Shaping a minibinder for a DUF6036 domain-containing protein

Our target is a DUF6036 domain-containing protein from Actinomycetota, with this sequence: MFDAPLDAAQIKRYLAELADTLHDDQQRTVIIVGGALLAWHGLRESTHDVDSIKRLDTVLKNAVMRVAQRYDLAPKWLNDSAAAFIPATFKPDECEILLEHPSLLVLGIPWNQLFLMKLFASRATDTEDIEAIWPHCSFGTVDDAVLAFYEAYPHAAHDEYLADHVTLII

And here is our starting minibinder, 81 residues long: GLANLTPEGRADLERAARRGREELERFFETFFERVEKFLAEAEGDPDDEEDFEEMIDQYGEALEKNLRIIRQRLIRRLRAN

In silico complex, binder last:
């Protein structure tokens, strides 16, 4: 059961359960990215985990573990491994509100940033996701998206074939 | 090979090498800034070691991608000249 994928209904349910499990007066924020956000928007049937670009504090990590035990989920079904690759152009105030609860604010990363994160990761399995995200982005051209990519990831060496690659995917 | 390069061909390769050097310098600046941020934010919980290792692995993959791009650029400039 620990490796079972999560669909949109399960993600919503477990985030709501997480919010109910948090009892202190502090509202915490998670910022959802990756496959979980795609599943949330109906662009993908499921994902293996819910990944946040905002670090989870110890209280939140403990609550994640309690929800995992309750529903036989992987201990890190919600995690912060994506925090290592926050785009340099990311702005928290541009996020979409997915769930609003006194204990937990769940945000989704903007479509443009989601696209750029997927392009940066760019595994063979990401091609379908990149294609699905593109129509929701506000880039005018592929060249505009490539310029945005290098602004978001200035440490990436410039790939002369990136624009051609993006063109083939979308 | 290299002994047969024109002055223009040599200059082209030197520009490509300098670009690669600058790209790697920027990569390592970013990497070590991220390491410092992780260490400053770590609360000492049981997951910190695994999270750190995962971050290191992800940046390792990014480095490999950068090196492949730089290598391909240099080889293509050599073949073009």
């Amino acid at each position: 059961m620990f490796d079972a994928p999560l669909d949109a209904a399960q993600i919503k349910r477990y985030l709501a359960e997480l919010a109910d499990t948090l009892h202190d007066d502090q509202q915490r924020t998670v910022i959802i990215v990756g496959g979980a956000l795609l599943a949330w928007h109906g662009l993908r049937e499921s994902t293996h985990d819910v990944d946040s670009i905002k670090r989870l504090d110890t209280v939140l990590k403990n609550a994640v573990m309690r929800v995992a035990q309750r529903y036989d989920l992987a201990p890190k079904w919600l995690n912060d491994s994506a925090a290592a690759f926050i785009p340099a152009t990311f702005k928290p105030d541009e996020c979409e509100i997915l769930l609003e609860h006194p204990s937990l604010l769940v945000l989704g990363i903007p479509w443009n940033q989601l696209f750029l994160m997927k392009l940066f990761a760019s595994r063979a399995t990401d091609t379908e996701d990149i294609e699905a995200i593109w129509p929701h982005c506000s880039f005018g051209t592929v060249d505009d998206a490539v310029l945005a990519f290098y602004e978001a990831y200035p440490h990436a060496a410039h790939d002369e074939y990136l624009a051609d690659h993006v063109t083939l995917i979308i | 090979g290299l002994a047969n390069l024109t002055p223009e061909g040599r200059a082209d390769l030197e520009r490509a090498a300098r670009r690669g050097r600058e790209e790697l310098e920027r990569f390592f600046e970013t990497f070590f800034e991220r390491v410092e941020k992780f260490l400053a934010e770590a609360e000492g919980d049981p997951d910190d070691e695994e999270d750190f290792e995962e971050m290191i692995d992800q940046y390792g993959e990014a480095l490999e991608k950068n090196l492949r791009i730089i290598r391909q650029r240099l080889i293509r400039r050599l073949r073009a000249n």

The site runs from the target's Arg55, Thr58, Lys61 and Lys76, a largely basic patch, past its Ala84 and Phe85, to the mostly looped stretch from His155 to Tyr161. The binder meets it with two helices and their connecting loop. Every structure and binding outcome here is computed, not measured. We compare each design with the reference, meaning the best design so far, and the starting sequence holds that place first.

We begin with Glu23Gly in the binder's first helix, together with Ala62Gly and Lys65Tyr in its second. When these mutations enter the reference, predicted binding is greatly weakened. In the reference, Glu23 rests against target Ala157 and hydrogen-bonds to the backbone of target His158, while Ala62 and Lys65 only graze target Phe120. The variant cannot be placed reliably on the target. Glycine removes side-chain contacts and tends to loosen helices, but we cannot assign the loss to one mutation.

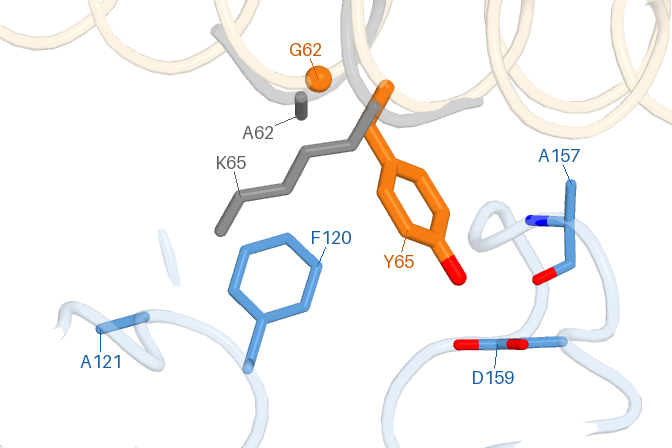
Lys65Tyr and Ala62Gly are overlaid on the earlier pose near target Phe120, Ala121, Ala157 and Asp159, with old side chains gray, new ones orange and target residues blue. Each close-up shows one of several predicted models, with close polar atoms joined by dashes; the text goes by what most predictions agree on, which may be fewer bonds.

Asp45Gln, in the binder's loop, is expected to make binding neither tighter nor looser. The aspartate forms a salt bridge with target Lys61, whereas glutamine lies against that lysine and hydrogen-bonds to target Thr58. Among other adjustments, binder Asp48 takes up a bridge to the lysine, which may compensate. We keep the reference.

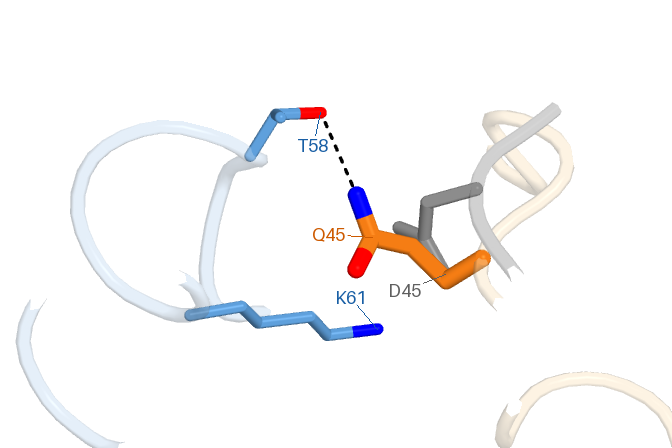
Asp45Gln is shown with target Thr58 and Lys61.

Glu23Gln is predicted to impair binding severely. Glutamine is nearly the size of the glutamate that reaches the target's His158 backbone, yet no dependable bound structure emerges. A charged carboxylate accepts hydrogen bonds more strongly than a neutral amide, so we can infer that shape alone is not enough here.

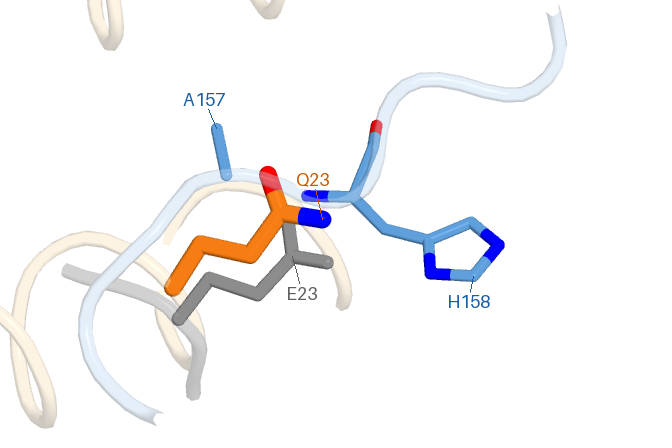
Glu23Gln appears beside target Ala157 and His158.

Carrying Arg19Val in the first helix and Ile70Ser and Arg73Lys in the second, the binder is expected to bind worse than the reference. Beforehand, Arg19 and Ile70 brush target His158 and Ala157 respectively, and Arg73 hydrogen-bonds to that histidine's backbone. The new arrangement is uncertain. All three mutations shorten side chains facing the same target loop, though their effects cannot be separated.

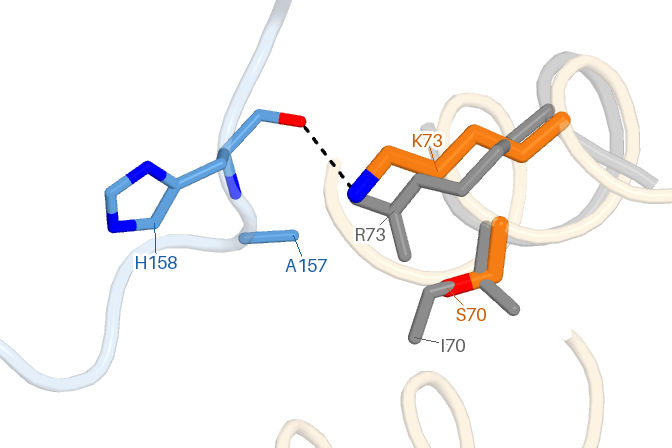
Arg73Lys and Ile70Ser are drawn with target Ala157 and His158.

According to the prediction, the Ile69Tyr variant binds far worse than the reference. Ile69, on the second helix, sits against target Ala157 and Asp159. With tyrosine we have no trustworthy placement to inspect, but a plausible reading is that the ring is too bulky to fit against this loop.

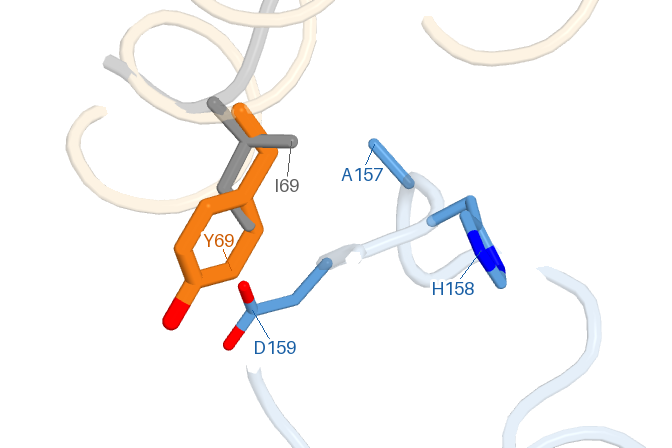
Ile69Tyr is shown with target Ala157, His158 and Asp159.

When Asp47Phe is introduced near the start of the second helix, predicted binding is essentially unchanged. The aspartate only skims target Lys61 and Lys76, and phenylalanine finds no lasting partner. Polar contacts rearrange: binder Asp45 loses its bridge to target Lys61, for example, while binder Asp48 and Glu50 pair with target Lys76. These shifts may cancel out.

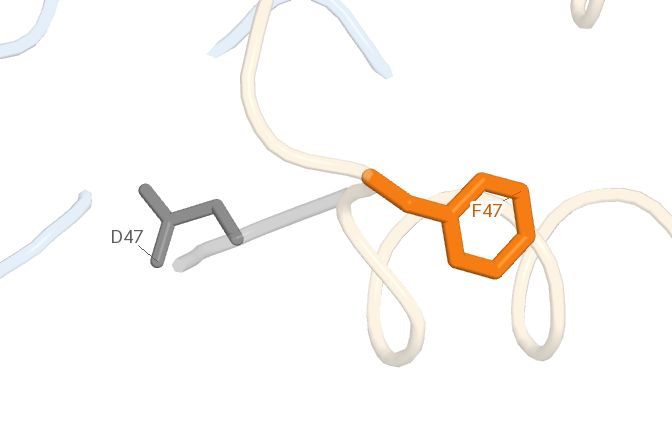
Asp47Phe is shown with the old binder laid onto the new pose and no target residue close enough to draw.

Arg76Leu, toward the other end of that helix, leaves the modelled binding no tighter and no looser. Arginine makes a salt bridge with target Glu160, and both hydrogen-bonds to and leans on target Tyr161. Leucine keeps just the packing against the tyrosine, suggesting that those polar contacts add little net benefit.

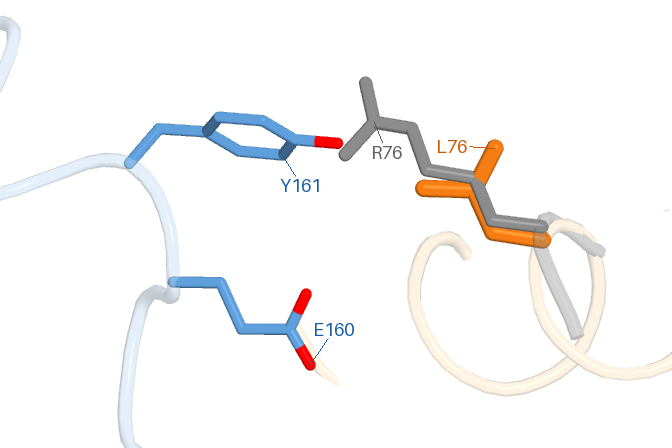
Arg76Leu appears with target Glu160 and Tyr161.

Glu54Ser, also on the second helix, makes no real difference to computed binding. The glutamate hydrogen-bonds to target Ser81, and the shorter serine holds no steady contact. That bond seems dispensable, perhaps because water can satisfy the same groups.

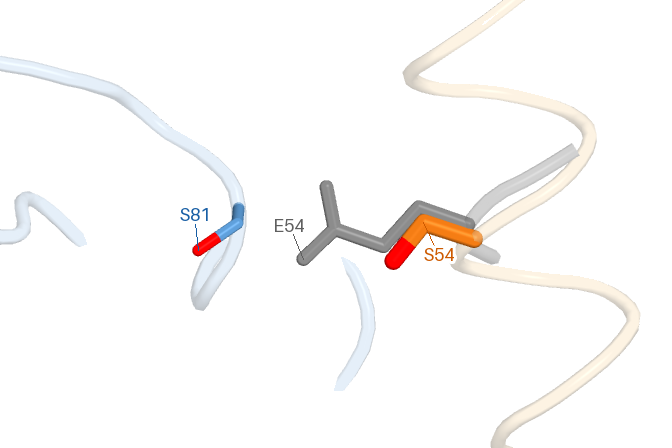
Glu54Ser is drawn beside target Ser81.

With Arg76Ile, the binder is expected to bind like the reference. As leucine does, isoleucine gives up the arginine's polar contacts and stays against target Tyr161, so the branching of the side chain appears to matter little.

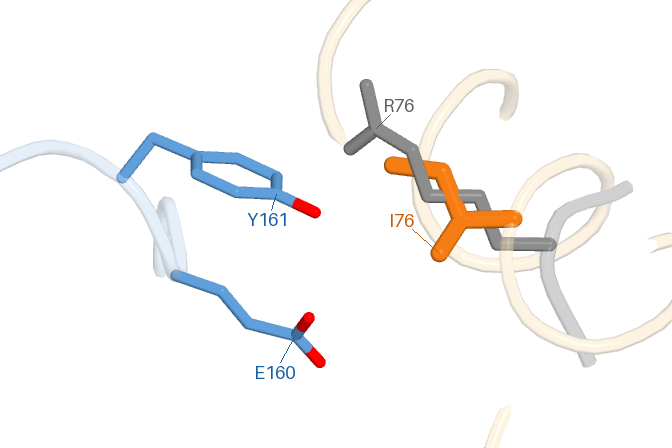
Arg76Ile is shown with target Glu160 and Tyr161.

The prediction has the Glu50Asp variant binding no differently from the reference. Early in the second helix, Glu50 hardly reaches target Lys76, and the shorter aspartate has no persistent contact. There seems to be little to lose, and our reference is still the starting design.

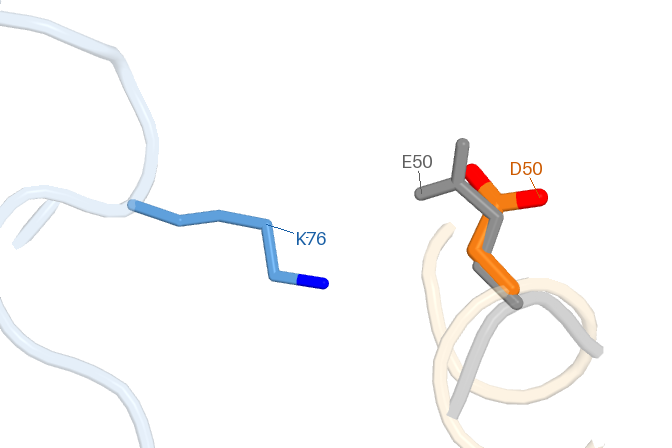
Glu50Asp appears near target Lys76.

When Glu23Phe, Asp47Thr and Asp48Glu go in together, predicted binding falls sharply. The two aspartates make only glancing contact with the target's lysines, whereas Glu23 bonds to its His158 backbone, which a phenylalanine side chain cannot do. The variant has no reliable bound position. Given the glutamine result, we may suspect position 23, although this design does not isolate it.

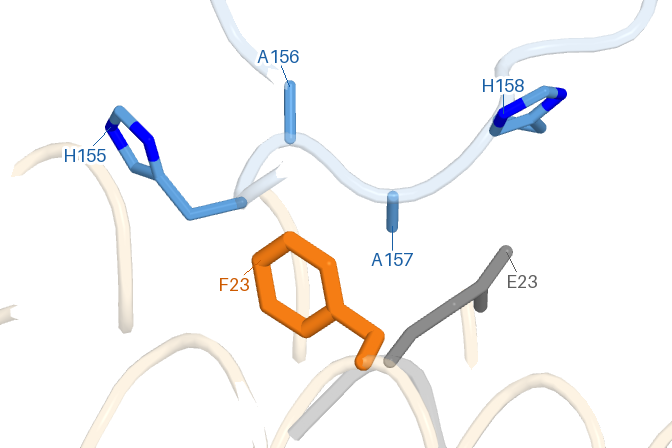
Glu23Phe is overlaid on the earlier pose beside target His155, Ala156, Ala157 and His158.

Tyr59Trp, in the middle of the second helix, is expected to make a tighter binder than the reference. Tyrosine hydrogen-bonds to the backbone of target Ala84 and lies against target Phe85. Tryptophan keeps the Phe85 contact and also reaches target His155. Its larger ring system spans two parts of the site, which may explain the gain. This design becomes our reference.

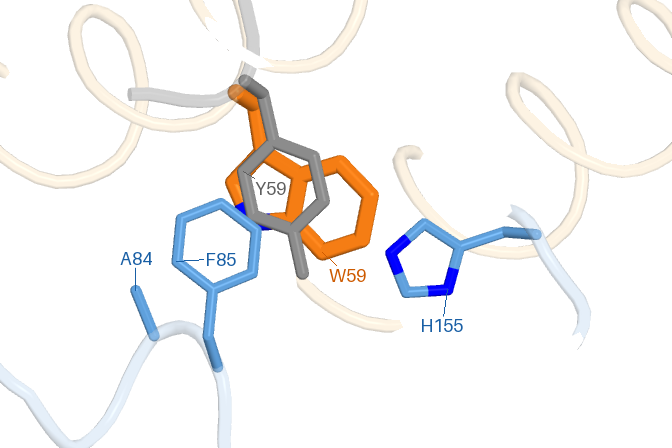
Tyr59Trp is drawn with target Ala84, Phe85 and His155.

Met55Phe, one helical turn away, is predicted to improve binding. Methionine scarcely meets target Ala84, while phenylalanine settles against it. Alanine's small methyl group plausibly leaves room for a rigid, flat ring to cover a nonpolar surface. We carry Phe55 forward alongside Trp59.

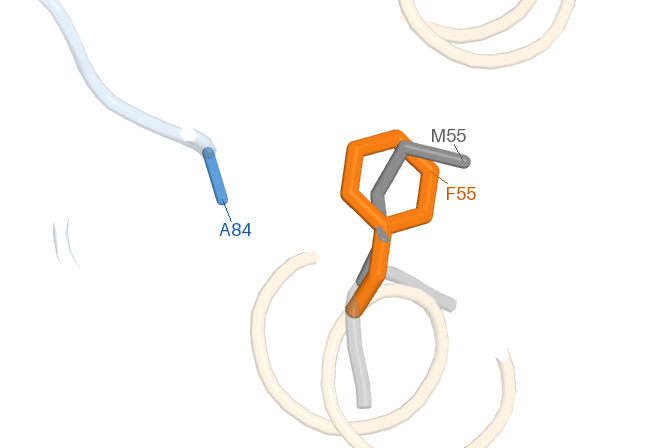
Met55Phe is shown beside target Ala84.

Carrying Trp59Tyr, which restores tyrosine while keeping Phe55, the binder is predicted to bind far worse than the reference. In this background, either residue hydrogen-bonds to the target's Ala84 backbone and touches its Phe85, but only tryptophan reaches its His155. Added packing on target Ala84, Ser81 and Phe120 in the variant does not make up the difference. This supports the idea that the reach to His155 matters, and Trp59 stays.

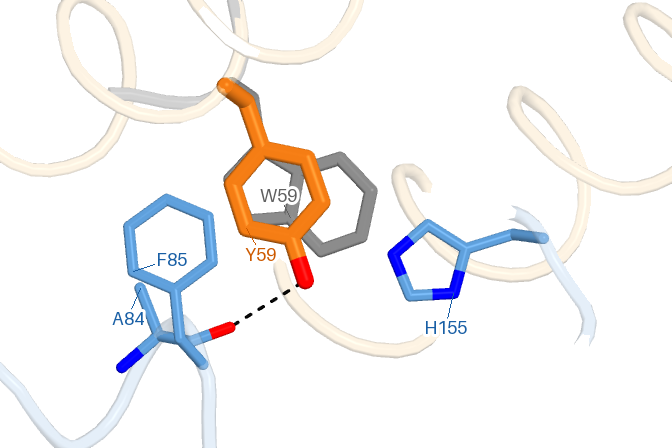
Trp59Tyr appears with target Ala84, Phe85 and His155.

According to the prediction, a variant with Phe38Val in the first helix and Lys65Met and Arg73Glu in the second binds much worse than the reference. In the reference, Phe38 lies against target Arg55, Lys65 hydrogen-bonds to the backbone of target Phe120 and Ala121, and Arg73 to that of target His158. No convincing complex results. Valine offers less surface, and neither methionine nor glutamate can donate those bonds, so any of the three could contribute.

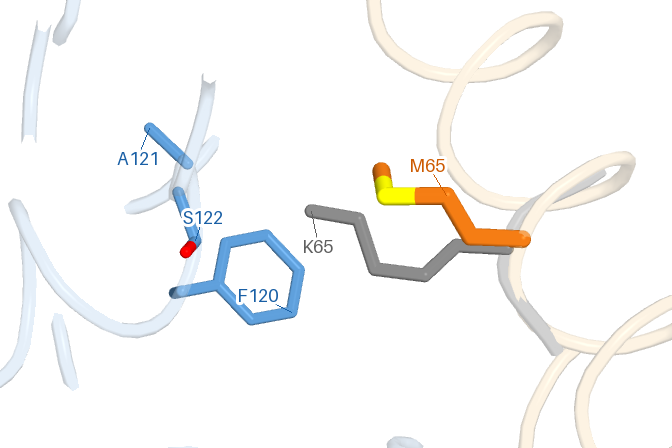
Lys65Met is overlaid on the earlier pose near target Phe120, Ala121 and Ser122.

When Arg76Met is introduced, computed binding stays about the same. Methionine loses the bridge to target Glu160 and only brushes target Tyr161. Even close packing now looks optional at this position, and the reference keeps its arginine.

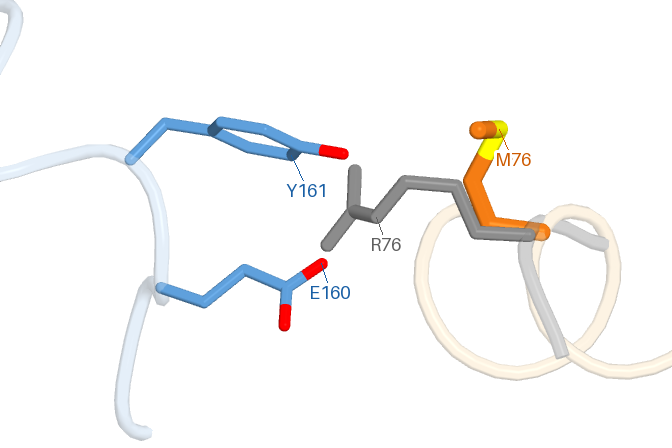
Arg76Met is drawn with target Glu160 and Tyr161.

Glu23Asp is expected to make the binder looser than the reference. Aspartate preserves the charge and the contact with target Ala157, but the hydrogen bond to the target's His158 backbone is gone, presumably because the side chain is one carbon shorter. Taken with glutamine, this suggests that both charge and length count. We keep Glu23.

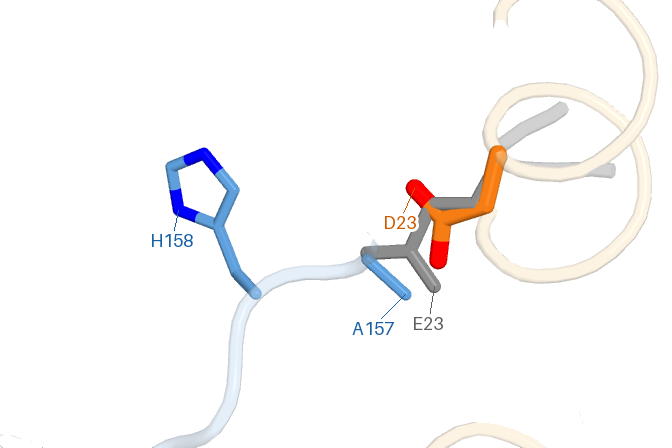
Glu23Asp is shown beside target Ala157 and His158.

Pro7Glu in the first helix, Asp45Ser in the loop and Asp47Ser just beyond it are predicted to improve binding as a group. Position 7 has no steady target contact before or after. Asp45 bonds to target Thr58 and Lys61 in the reference, while Ser45 merely grazes the threonine. Ser47 turns a marginal contact into a hydrogen bond with target Lys61, and binder Asp48 gains a bridge to the same lysine. Farther off, binder Arg19 and Gln58 gain contacts with target His158 and Ala84 respectively. Thinning a crowded run of acids may help, but no single mutation can take the credit. We keep all three.

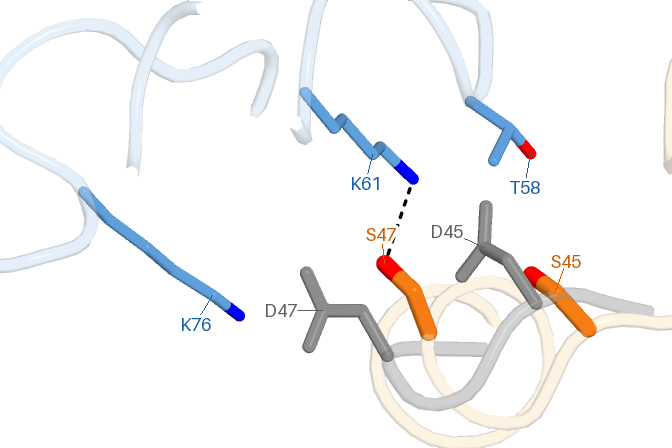
Asp45Ser and Asp47Ser appear with target Thr58, Lys61 and Lys76.

That gives us the best design of the series, with Pro7Glu, Asp45Ser, Asp47Ser, Met55Phe and Tyr59Trp. It is predicted to bind far better than the start, through a confidently modelled interface. Its sequence is: GLANLTEEGRADLERAARRGREELERFFETFFERVEKFLAEAEGSPSDEEDFEEFIDQWGEALEKNLRIIRQRLIRRLRAN

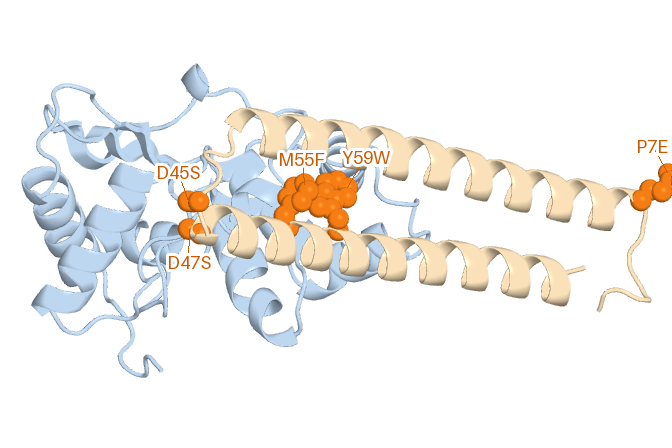
The whole final complex shows the target in pale blue, the binder in pale orange and the side chains that differ from the start as orange spheres.

So what does this target want? At the centre, the predictions favor large aromatic side chains: tryptophan at binder position 59, spanning target Phe85 and His155, and phenylalanine at 55, against target Ala84. Along the target's Ala157 and His158, they favor glutamate at binder position 23 and isoleucine over tyrosine at 69. The binder's Phe38, Lys65 and Arg73 are prudent to keep, though the evidence comes only from combined mutations.

The edges are more forgiving. Binder positions 45, 47, 50, 54 and 76 each accept the single substitutions tried, and the favored design faces the target's lysines with a mixture of serines and acids. What the predictions argue against is shortening or neutralizing the binder's Glu23, putting a bulky ring at 69, or returning to the smaller tyrosine at 59.